# Fitting a minibinder to a FeoA-like domain

The binder covers a surface of strands, flanked by helices and loops, on a bacterial ferrous iron transporter FeoA-like domain-containing protein. This surface combines positively charged side chains, a cluster of hydroxyl groups and a nonpolar patch.

Target sequence: MSLNDLELEQIAKIKNINCNNILKNRLYSLGITKGALIKVEKKTLTNSTLKININDSKIAIRANEASQIEVEYEK

Starting binder, 77 residues: DSPSIRFLKRLLRVVERTGGDKRAIRRFYKENEDELFETIDELFRNFEEVPSTFSFSKFPPSAKEVRRYIRKLKKLQ

In silico complex, binder last:
């Protein structure tokens, strides 16, 4: 499932990042890497922008970029 | 001015008055999180070149960057 499909406030683990190297490197600099824990705090009404939390940081990300990040629910 | 331009002008005043003091800017963000998020959303929807990795907590942006965002939004009007 993608980060864009994650239910709000549910913790998931990043499994894969399926995007170009420019975006991938930007995500890495924010701690968005394979194995990291992430959750979605909020989406805009249009579902175009997500507010996410990772490593105690809040980050805004586009929905089309979140769809390129594969996640798995943490149990 | 739109709500996003008004927010960015308020942010610019904080950055300029405090010399970019991180604590002052973080306090401003905490007090205005909803307006910040809506402003980021407007930038993302209208300008692909705005980085998607714009962080709520990793700033401050420079005054120059804030002025650039104000200019971009004013061009939409």
């Amino acid at each position: 499932m993608s980060l864009n499909d994650l239910e709000l406030e549910q913790i998931a683990k990043i499994k894969n990042i399926n995007c170009n190297n420019i975006l991938k490197n930007r995500l890495y600099s924010l701690g968005i890497t394979k194995g990291a824990l992430i959750k979605v705090e909020k989406k805009t009404l249009t579902n175009s922008t997500l507010k996410i939390n990772i490593n105690d940081s809040k980050i805004a990300i586009r929905a089309n970029e979140a769809s390129q990040i594969e996640v798995e629910y943490e149990k | 001015d739109s709500p996003s331009i008004r927010f960015l002008k308020r942010l610019l005043r904080v950055v300029e008055r405090t010399g970019g003091d991180k604590r002052a800017i973080r306090r401003f963000y905490k007090e205005n999180e909803d307006e910040l998020f809506e402003t980021i959303d407007e930038l993302f929807r209208n300008f692909e070149e705005v980085p998607s990795t714009f962080s709520f907590s990793k700033f401050p942006p420079s005054a120059k960057e804030v002025r650039r965002y104000i200019r971009k939004l004013k061009k939409l009007q």

The binder's second helix lies across target Lys42, Thr44, Thr49 and Lys51, while a short strand and its adjoining loops follow the target from Lys58 to Arg62. All structures and binding outcomes here are computed, not measured. Each trial alters the best design so far, called the parent sequence, and is judged against it.

## Trial 1

The change is methionine in place of Asp1, a loop residue with no lasting target contact. If it is applied, predicted binding stays about flat. Methionine finds no steady partner either, which probably explains the result.

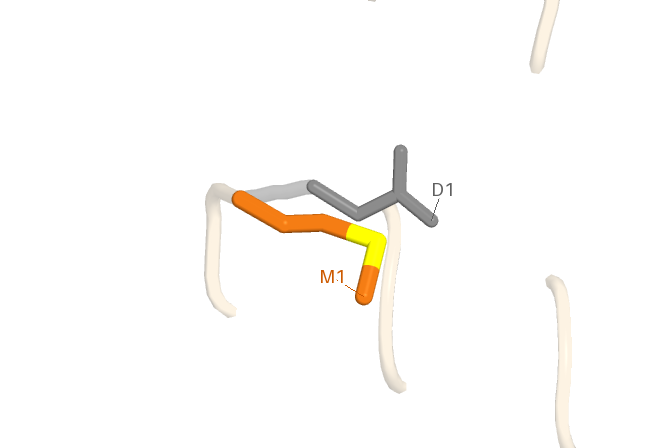
Methionine (new, orange) in place of Asp1 (old, gray); target residues, blue in close-ups, are too distant to appear. These views use one predicted model apiece and draw its polar contacts as dashes; a bond that most other predictions lack is treated as absent in the text.

## Trial 2

Tyrosine goes in place of helical Glu33, which forms salt bridges with target Lys51 and Lys58, and alanine in place of strand residue Phe54, whose backbone bonds to target Ala60. Here is what the pair does: it leaves predicted affinity about unchanged. Tyr33 rests against target Lys58, and Ala54 keeps the backbone bond, which apparently needs no ring.

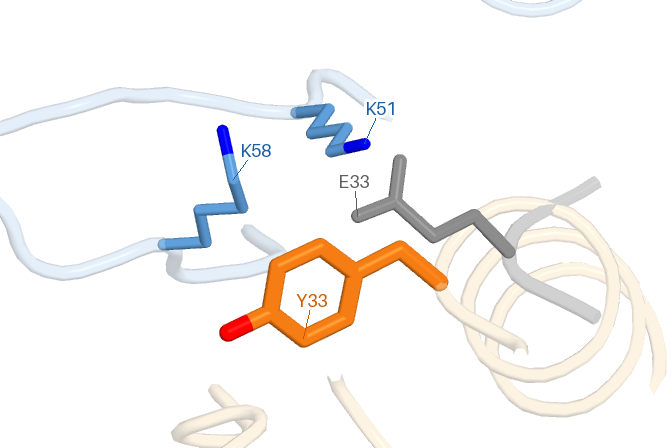
Tyrosine in place of Glu33, with target Lys51 and Lys58.

## Trial 3

Helical Phe44 lies against target Thr49, Ala60, Ile61 and Arg62. When glutamate is introduced in its place, the modelled complex is weaker. The binder shifts, and Glu44 hydrogen-bonds to target Thr44, Thr46 and Thr49. These bonds seem a poor exchange for the ring's packing.

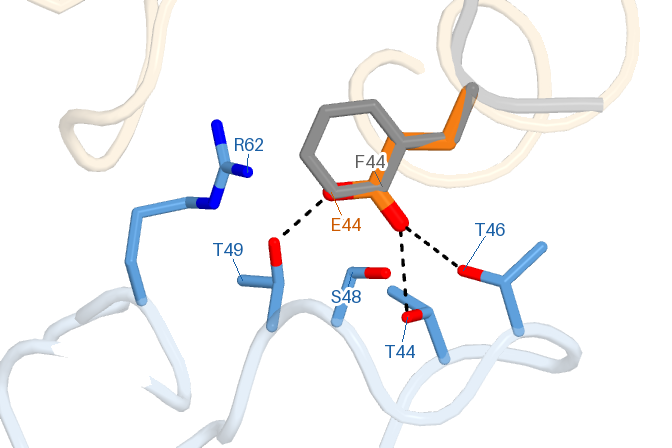
Glutamate in place of Phe44, poses superimposed, with target Thr44, Thr46 and Thr49.

## Trial 4

Loop residue Ser52 touches target Arg62 and hydrogen-bonds to target Glu65. If aspartate takes its place, binding is expected to stay level. Asp52 instead meets target Leu30 and forms a salt bridge with target Arg26, apparently an even trade.

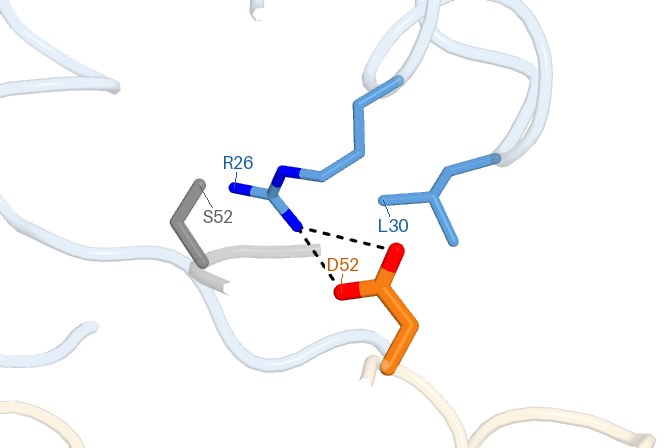
Aspartate in place of Ser52, poses superimposed, with target Arg26 and Leu30.

## Trial 5

Arginine goes in place of helical Phe37, which covers target Lys42 to Thr44 and Thr49 to Lys51. Tryptophan goes in place of loop residue Phe56, which contacts target Lys51 and Lys58 to Ala60. Together they lower predicted affinity sharply. The binder cannot be placed reliably, so contacts offer no explanation, although arginine might be repelled by the target's lysines.

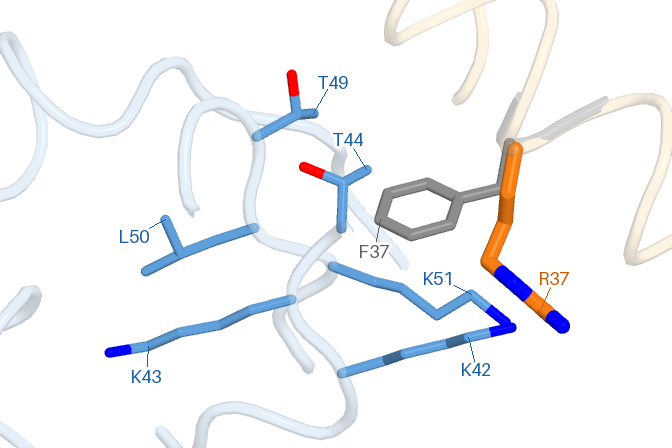
Arginine in place of Phe37, overlaid on the parent's pose, with target Lys42, Thr44 and Lys51.

## Trial 6

This trial puts tryptophan in place of Phe37, whose ring spans the target strands bearing Lys42 and Lys51. When it is introduced, the predicted complex is weaker. Trp37 contacts target Thr49, Lys51 and Ala60, while binder Phe54 loses its backbone bond to that alanine. The larger ring may crowd the binder's strand.

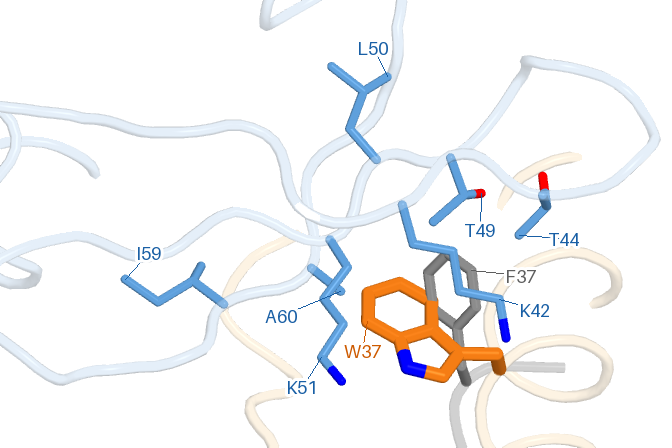
Tryptophan in place of Phe37, with target Thr49, Lys51 and Ala60.

## Trial 7

Aspartate goes in place of loop residue Phe47, whose backbone bonds to target Arg62, and tyrosine in place of strand residue Ser55, which bonds to the backbone of target Lys58. If both are applied, computed binding goes down. The binder shifts: Tyr55 lies against target Ile59 and Ala60, and Asp47 only grazes target Arg62. Binder Val50 also releases that arginine, so a loosened loop may be responsible.

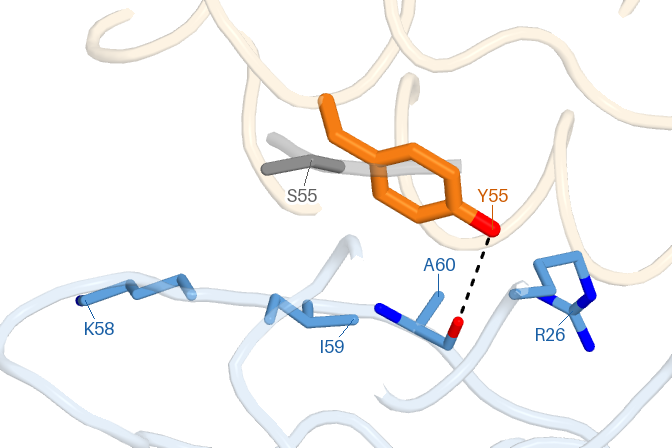
Tyrosine in place of Ser55, with target Lys58, Ile59 and Ala60.

## Trial 8

The change is tyrosine in place of Phe44, which covers target Thr49 and Ala60 to Arg62. Here is its effect: predicted affinity is essentially unchanged. Tyrosine keeps those contacts and adds a hydrogen bond to the backbone of target Ala60, suggesting that the shared ring matters most.

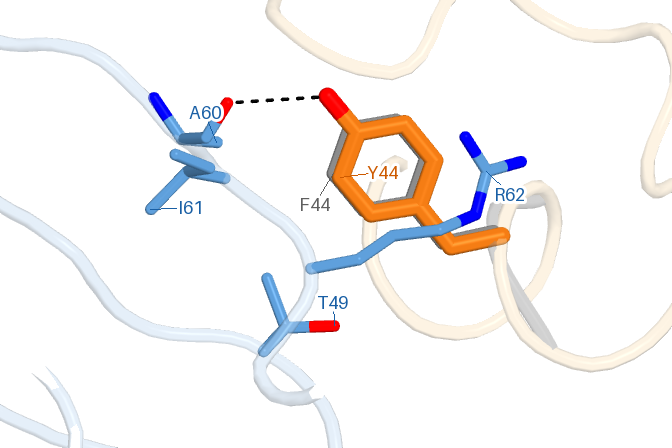
Tyrosine in place of Phe44, with target Thr49, Ala60 and Arg62.

## Trial 9

Glutamate in place of Phe44 and leucine in place of Phe56 replace two rings that touch target Ala60. When both are introduced, the modelled complex is far weaker. No dependable arrangement emerges. Glu44 alone is unfavorable in trial 3, and losing a second ring plausibly compounds the loss.

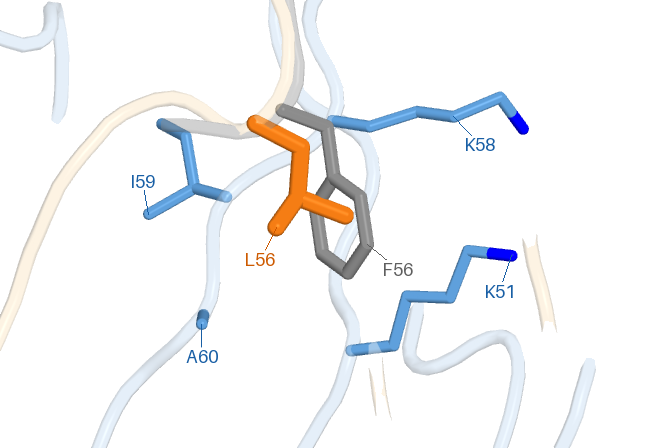
Leucine in place of Phe56, with target Lys51, Lys58 and Ala60.

## Trial 10

Binder Ser57, in a loop, only brushes target Ser57 and Lys58. If glutamate takes its place, predicted binding holds steady. Glu57 skims those residues and target Asp56, probably too lightly for its charge to matter.

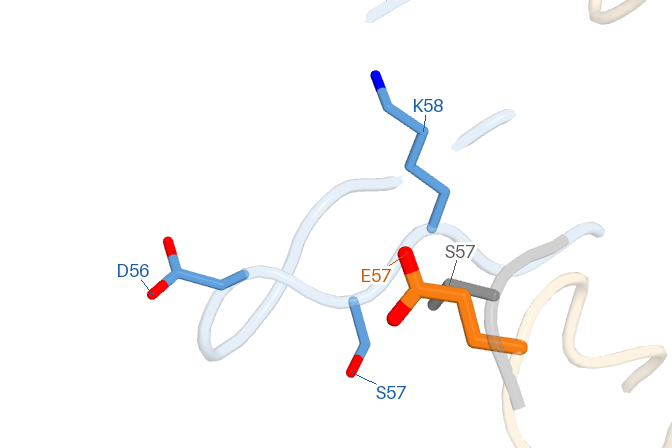
Glutamate in place of binder Ser57, with target Asp56, Ser57 and Lys58.

## Trial 11

Lysine goes in place of helical Arg45, which leans on target Ser48. This keeps computed affinity about the same. Lys45 makes no persistent contact, so the arginine's contribution appears small.

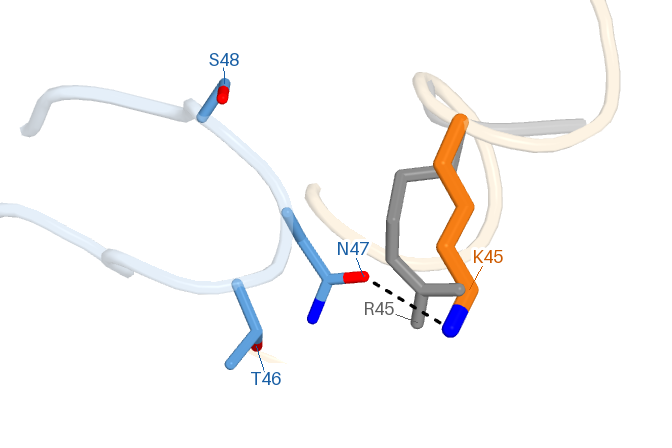
Lysine in place of Arg45, with target Thr46, Asn47 and Ser48.

## Trial 12

Leucine goes in place of Phe37, which lies over target Lys42 to Thr44 and Thr49 to Lys51. When it is introduced, the predicted complex is tighter. Leu37 touches just target Lys42, Thr44 and Lys51, while binder Asp41 and Arg45 now reach target Thr46. A smaller nonpolar side chain may let the helix settle better. This variant becomes the parent sequence.

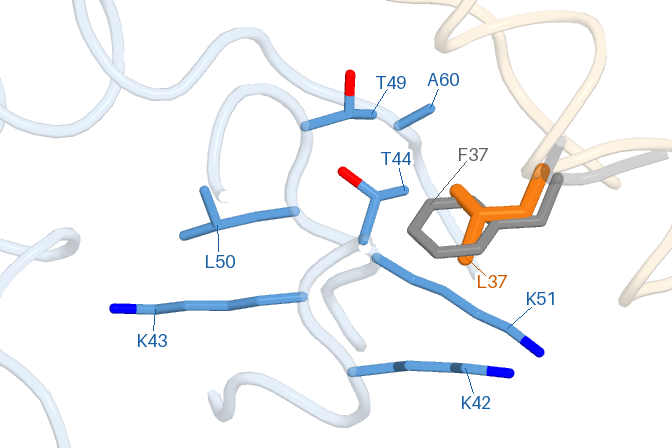
Leucine in place of Phe37, with target Lys42, Thr44 and Lys51.

## Trial 13

Phenylalanine goes in place of Leu37, which contacts target Lys42, Thr44 and Lys51, and leucine in place of Pro60, a loop residue without steady target contact. If both are applied, predicted binding goes down. Phe37 spreads across the strands again, binder Asp41 loses target Thr46, and Leu60 stays unengaged. Trial 12 points to the phenylalanine as the likelier cause.

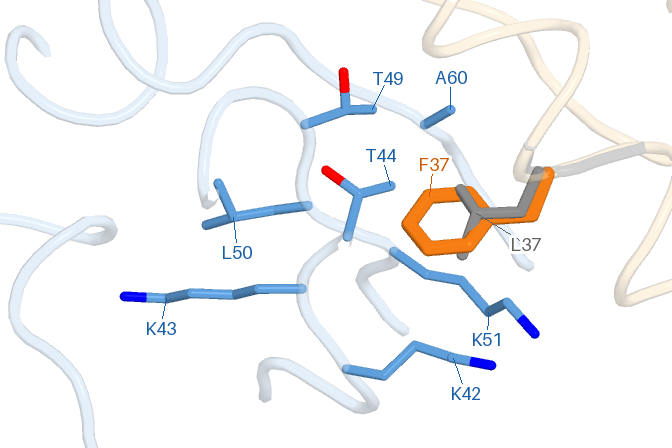
Phenylalanine in place of Leu37, with target Lys42, Thr44 and Lys51.

## Trial 14

Threonine goes in place of binder Ser57, which grazes target Ser57 and Lys58, and leucine in place of Pro61, a loop residue with no regular target partner. Here is what the pair does: it raises predicted affinity. Thr57 rests on target Ser57, while Leu61 makes no lasting contact. Backbone hydrogen bonds appear from binder Phe44 and Ser52 to target Arg62, and from binder Thr53 to target Arg26. The loop may sit better, though neither change can be credited alone. Both enter the parent sequence.

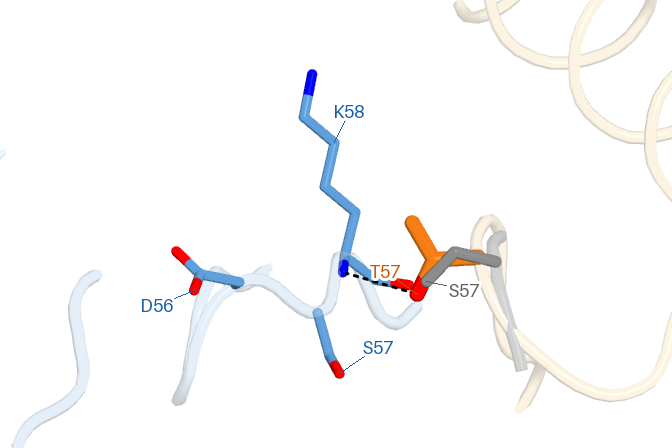
Threonine in place of binder Ser57, with target Asp56, Ser57 and Lys58.

## Trial 15

Histidine goes in place of Phe44, which covers target Thr49 and Ala60 to Arg62, and methionine in place of Phe47, whose backbone bonds to that arginine. With both introduced, the modelled complex is much weaker. Met47 keeps the backbone bond, while His44 hydrogen-bonds to target Thr49 but leaves target Ala60. The more polar ring is a plausible cause, but is not tested alone.

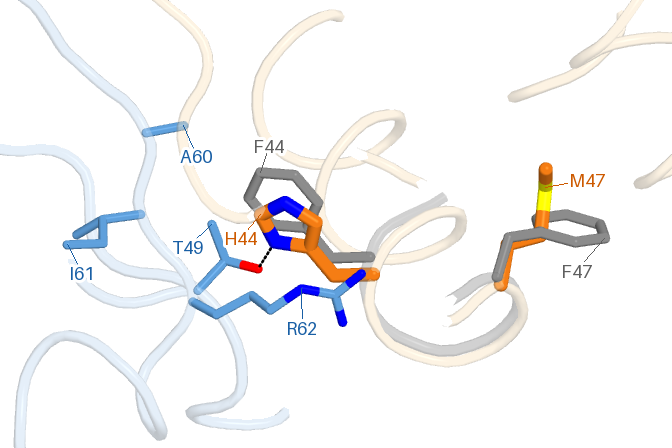
Histidine and methionine in place of Phe44 and Phe47, with target Thr49, Ala60 and Arg62.

## Trial 16

Leucine goes in place of Phe44 and tyrosine in place of Phe56, the rings flanking target Ala60. If both are applied, binding is predicted to fall steeply. Neither new residue touches that alanine, and Leu44 retains only target Arg62. Poorer coverage of the nonpolar patch probably contributes.

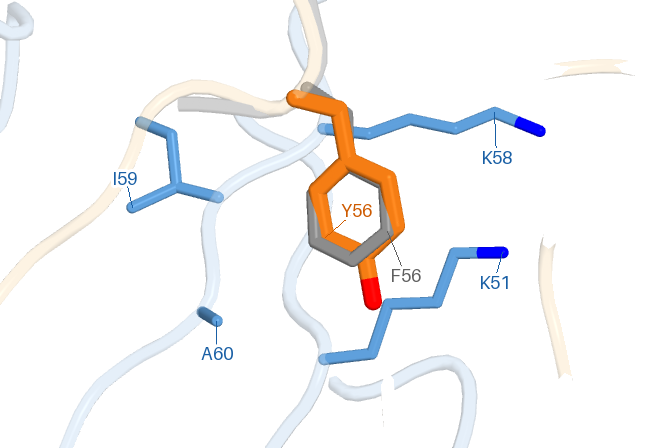
Tyrosine in place of Phe56, with target Lys51, Ile59 and Ala60.

## Trial 17

Glutamine goes in place of helical Asp34, which forms a salt bridge with target Lys42. The change leaves expected affinity much as it is. Gln34 hydrogen-bonds to the same lysine, so a neutral partner seems sufficient.

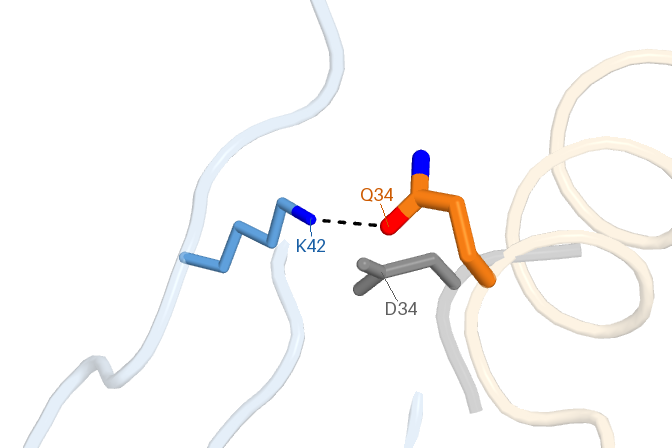
Glutamine in place of Asp34, with target Lys42.

## Trial 18

Binder Phe56 sits against target Lys51 and Lys58 to Ala60. When tryptophan is introduced in its place, the computed complex is far weaker. Trp56 keeps these contacts, but binder Glu33 loses its salt bridge to target Lys58, and binder Ser52 its backbone bond to target Arg62. The extra bulk may displace its neighbors, and may also contribute in trial 5.

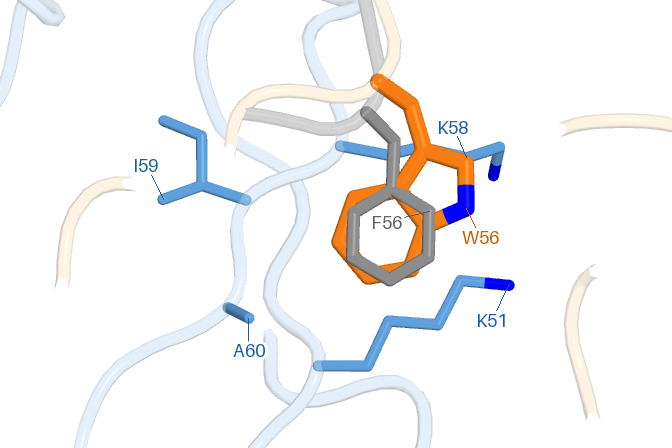
Tryptophan in place of Phe56, with target Lys51, Lys58 and Ala60.

## Trial 19

Helical Asp41 hydrogen-bonds to target Thr44, Thr46 and Thr49. If glutamate takes its place, predicted binding drops greatly. Glu41 bonds to target Thr44, Thr46 and Ser48, while binder Arg45 loses its contacts and binder Ser52 its backbone bond to target Arg62. The charge is the same, so the added length probably disturbs the fit.

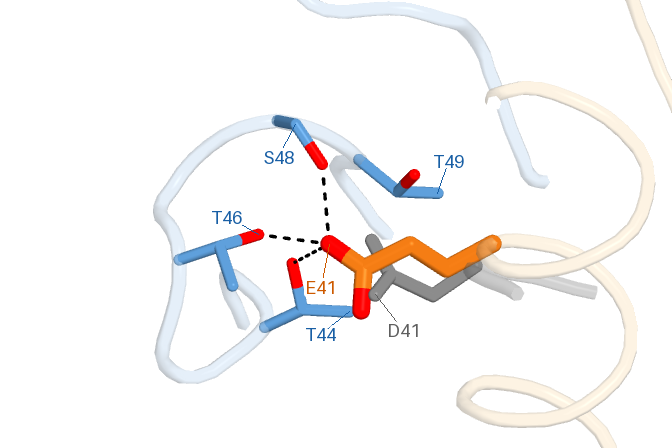
Glutamate in place of Asp41, with target Thr44, Thr46, Ser48 and Thr49.

## What the target wants from a binder

The best design comes from trial 14. It carries Leu37, Thr57 and Leu61, and is predicted to bind far better than the starting binder, with a confidently modelled interface.

Final sequence: DSPSIRFLKRLLRVVERTGGDKRAIRRFYKENEDELLETIDELFRNFEEVPSTFSFTKFPLSAKEVRRYIRKLKKLQ

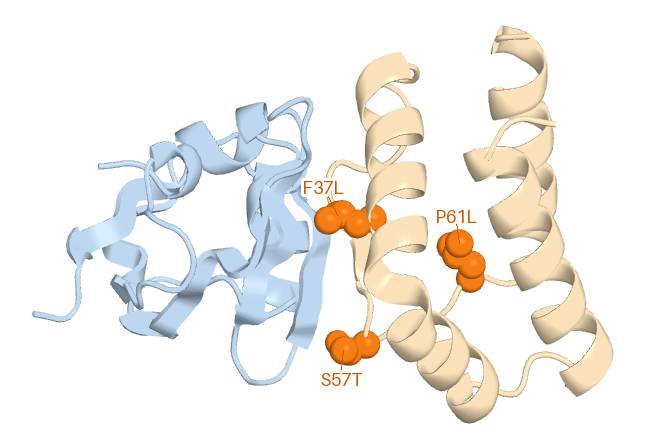
The final complex, with the target pale blue, the binder pale orange and the changed side chains as orange spheres.

The predictions favor a compact nonpolar leucine at binder position 37 and a short aspartate at 41, facing the target's threonines. Around target Ala60, they favor phenylalanine or tyrosine at binder position 44 and phenylalanine at 56. Backbone hydrogen bonds to target Lys58, Ala60 and Arg62 complete the interface, and binder Thr57 and Leu61 are favored as a pair.

Binder positions 1, 33, 34, 45, 52 and 54 tolerate the changes tried. The predictions argue against tryptophan at 37 or 56, glutamate at 41 or 44, and Asp47 combined with Tyr55, as well as the paired changes that put histidine or leucine at 44. At the center of this site, they favor a close match in size over added bulk.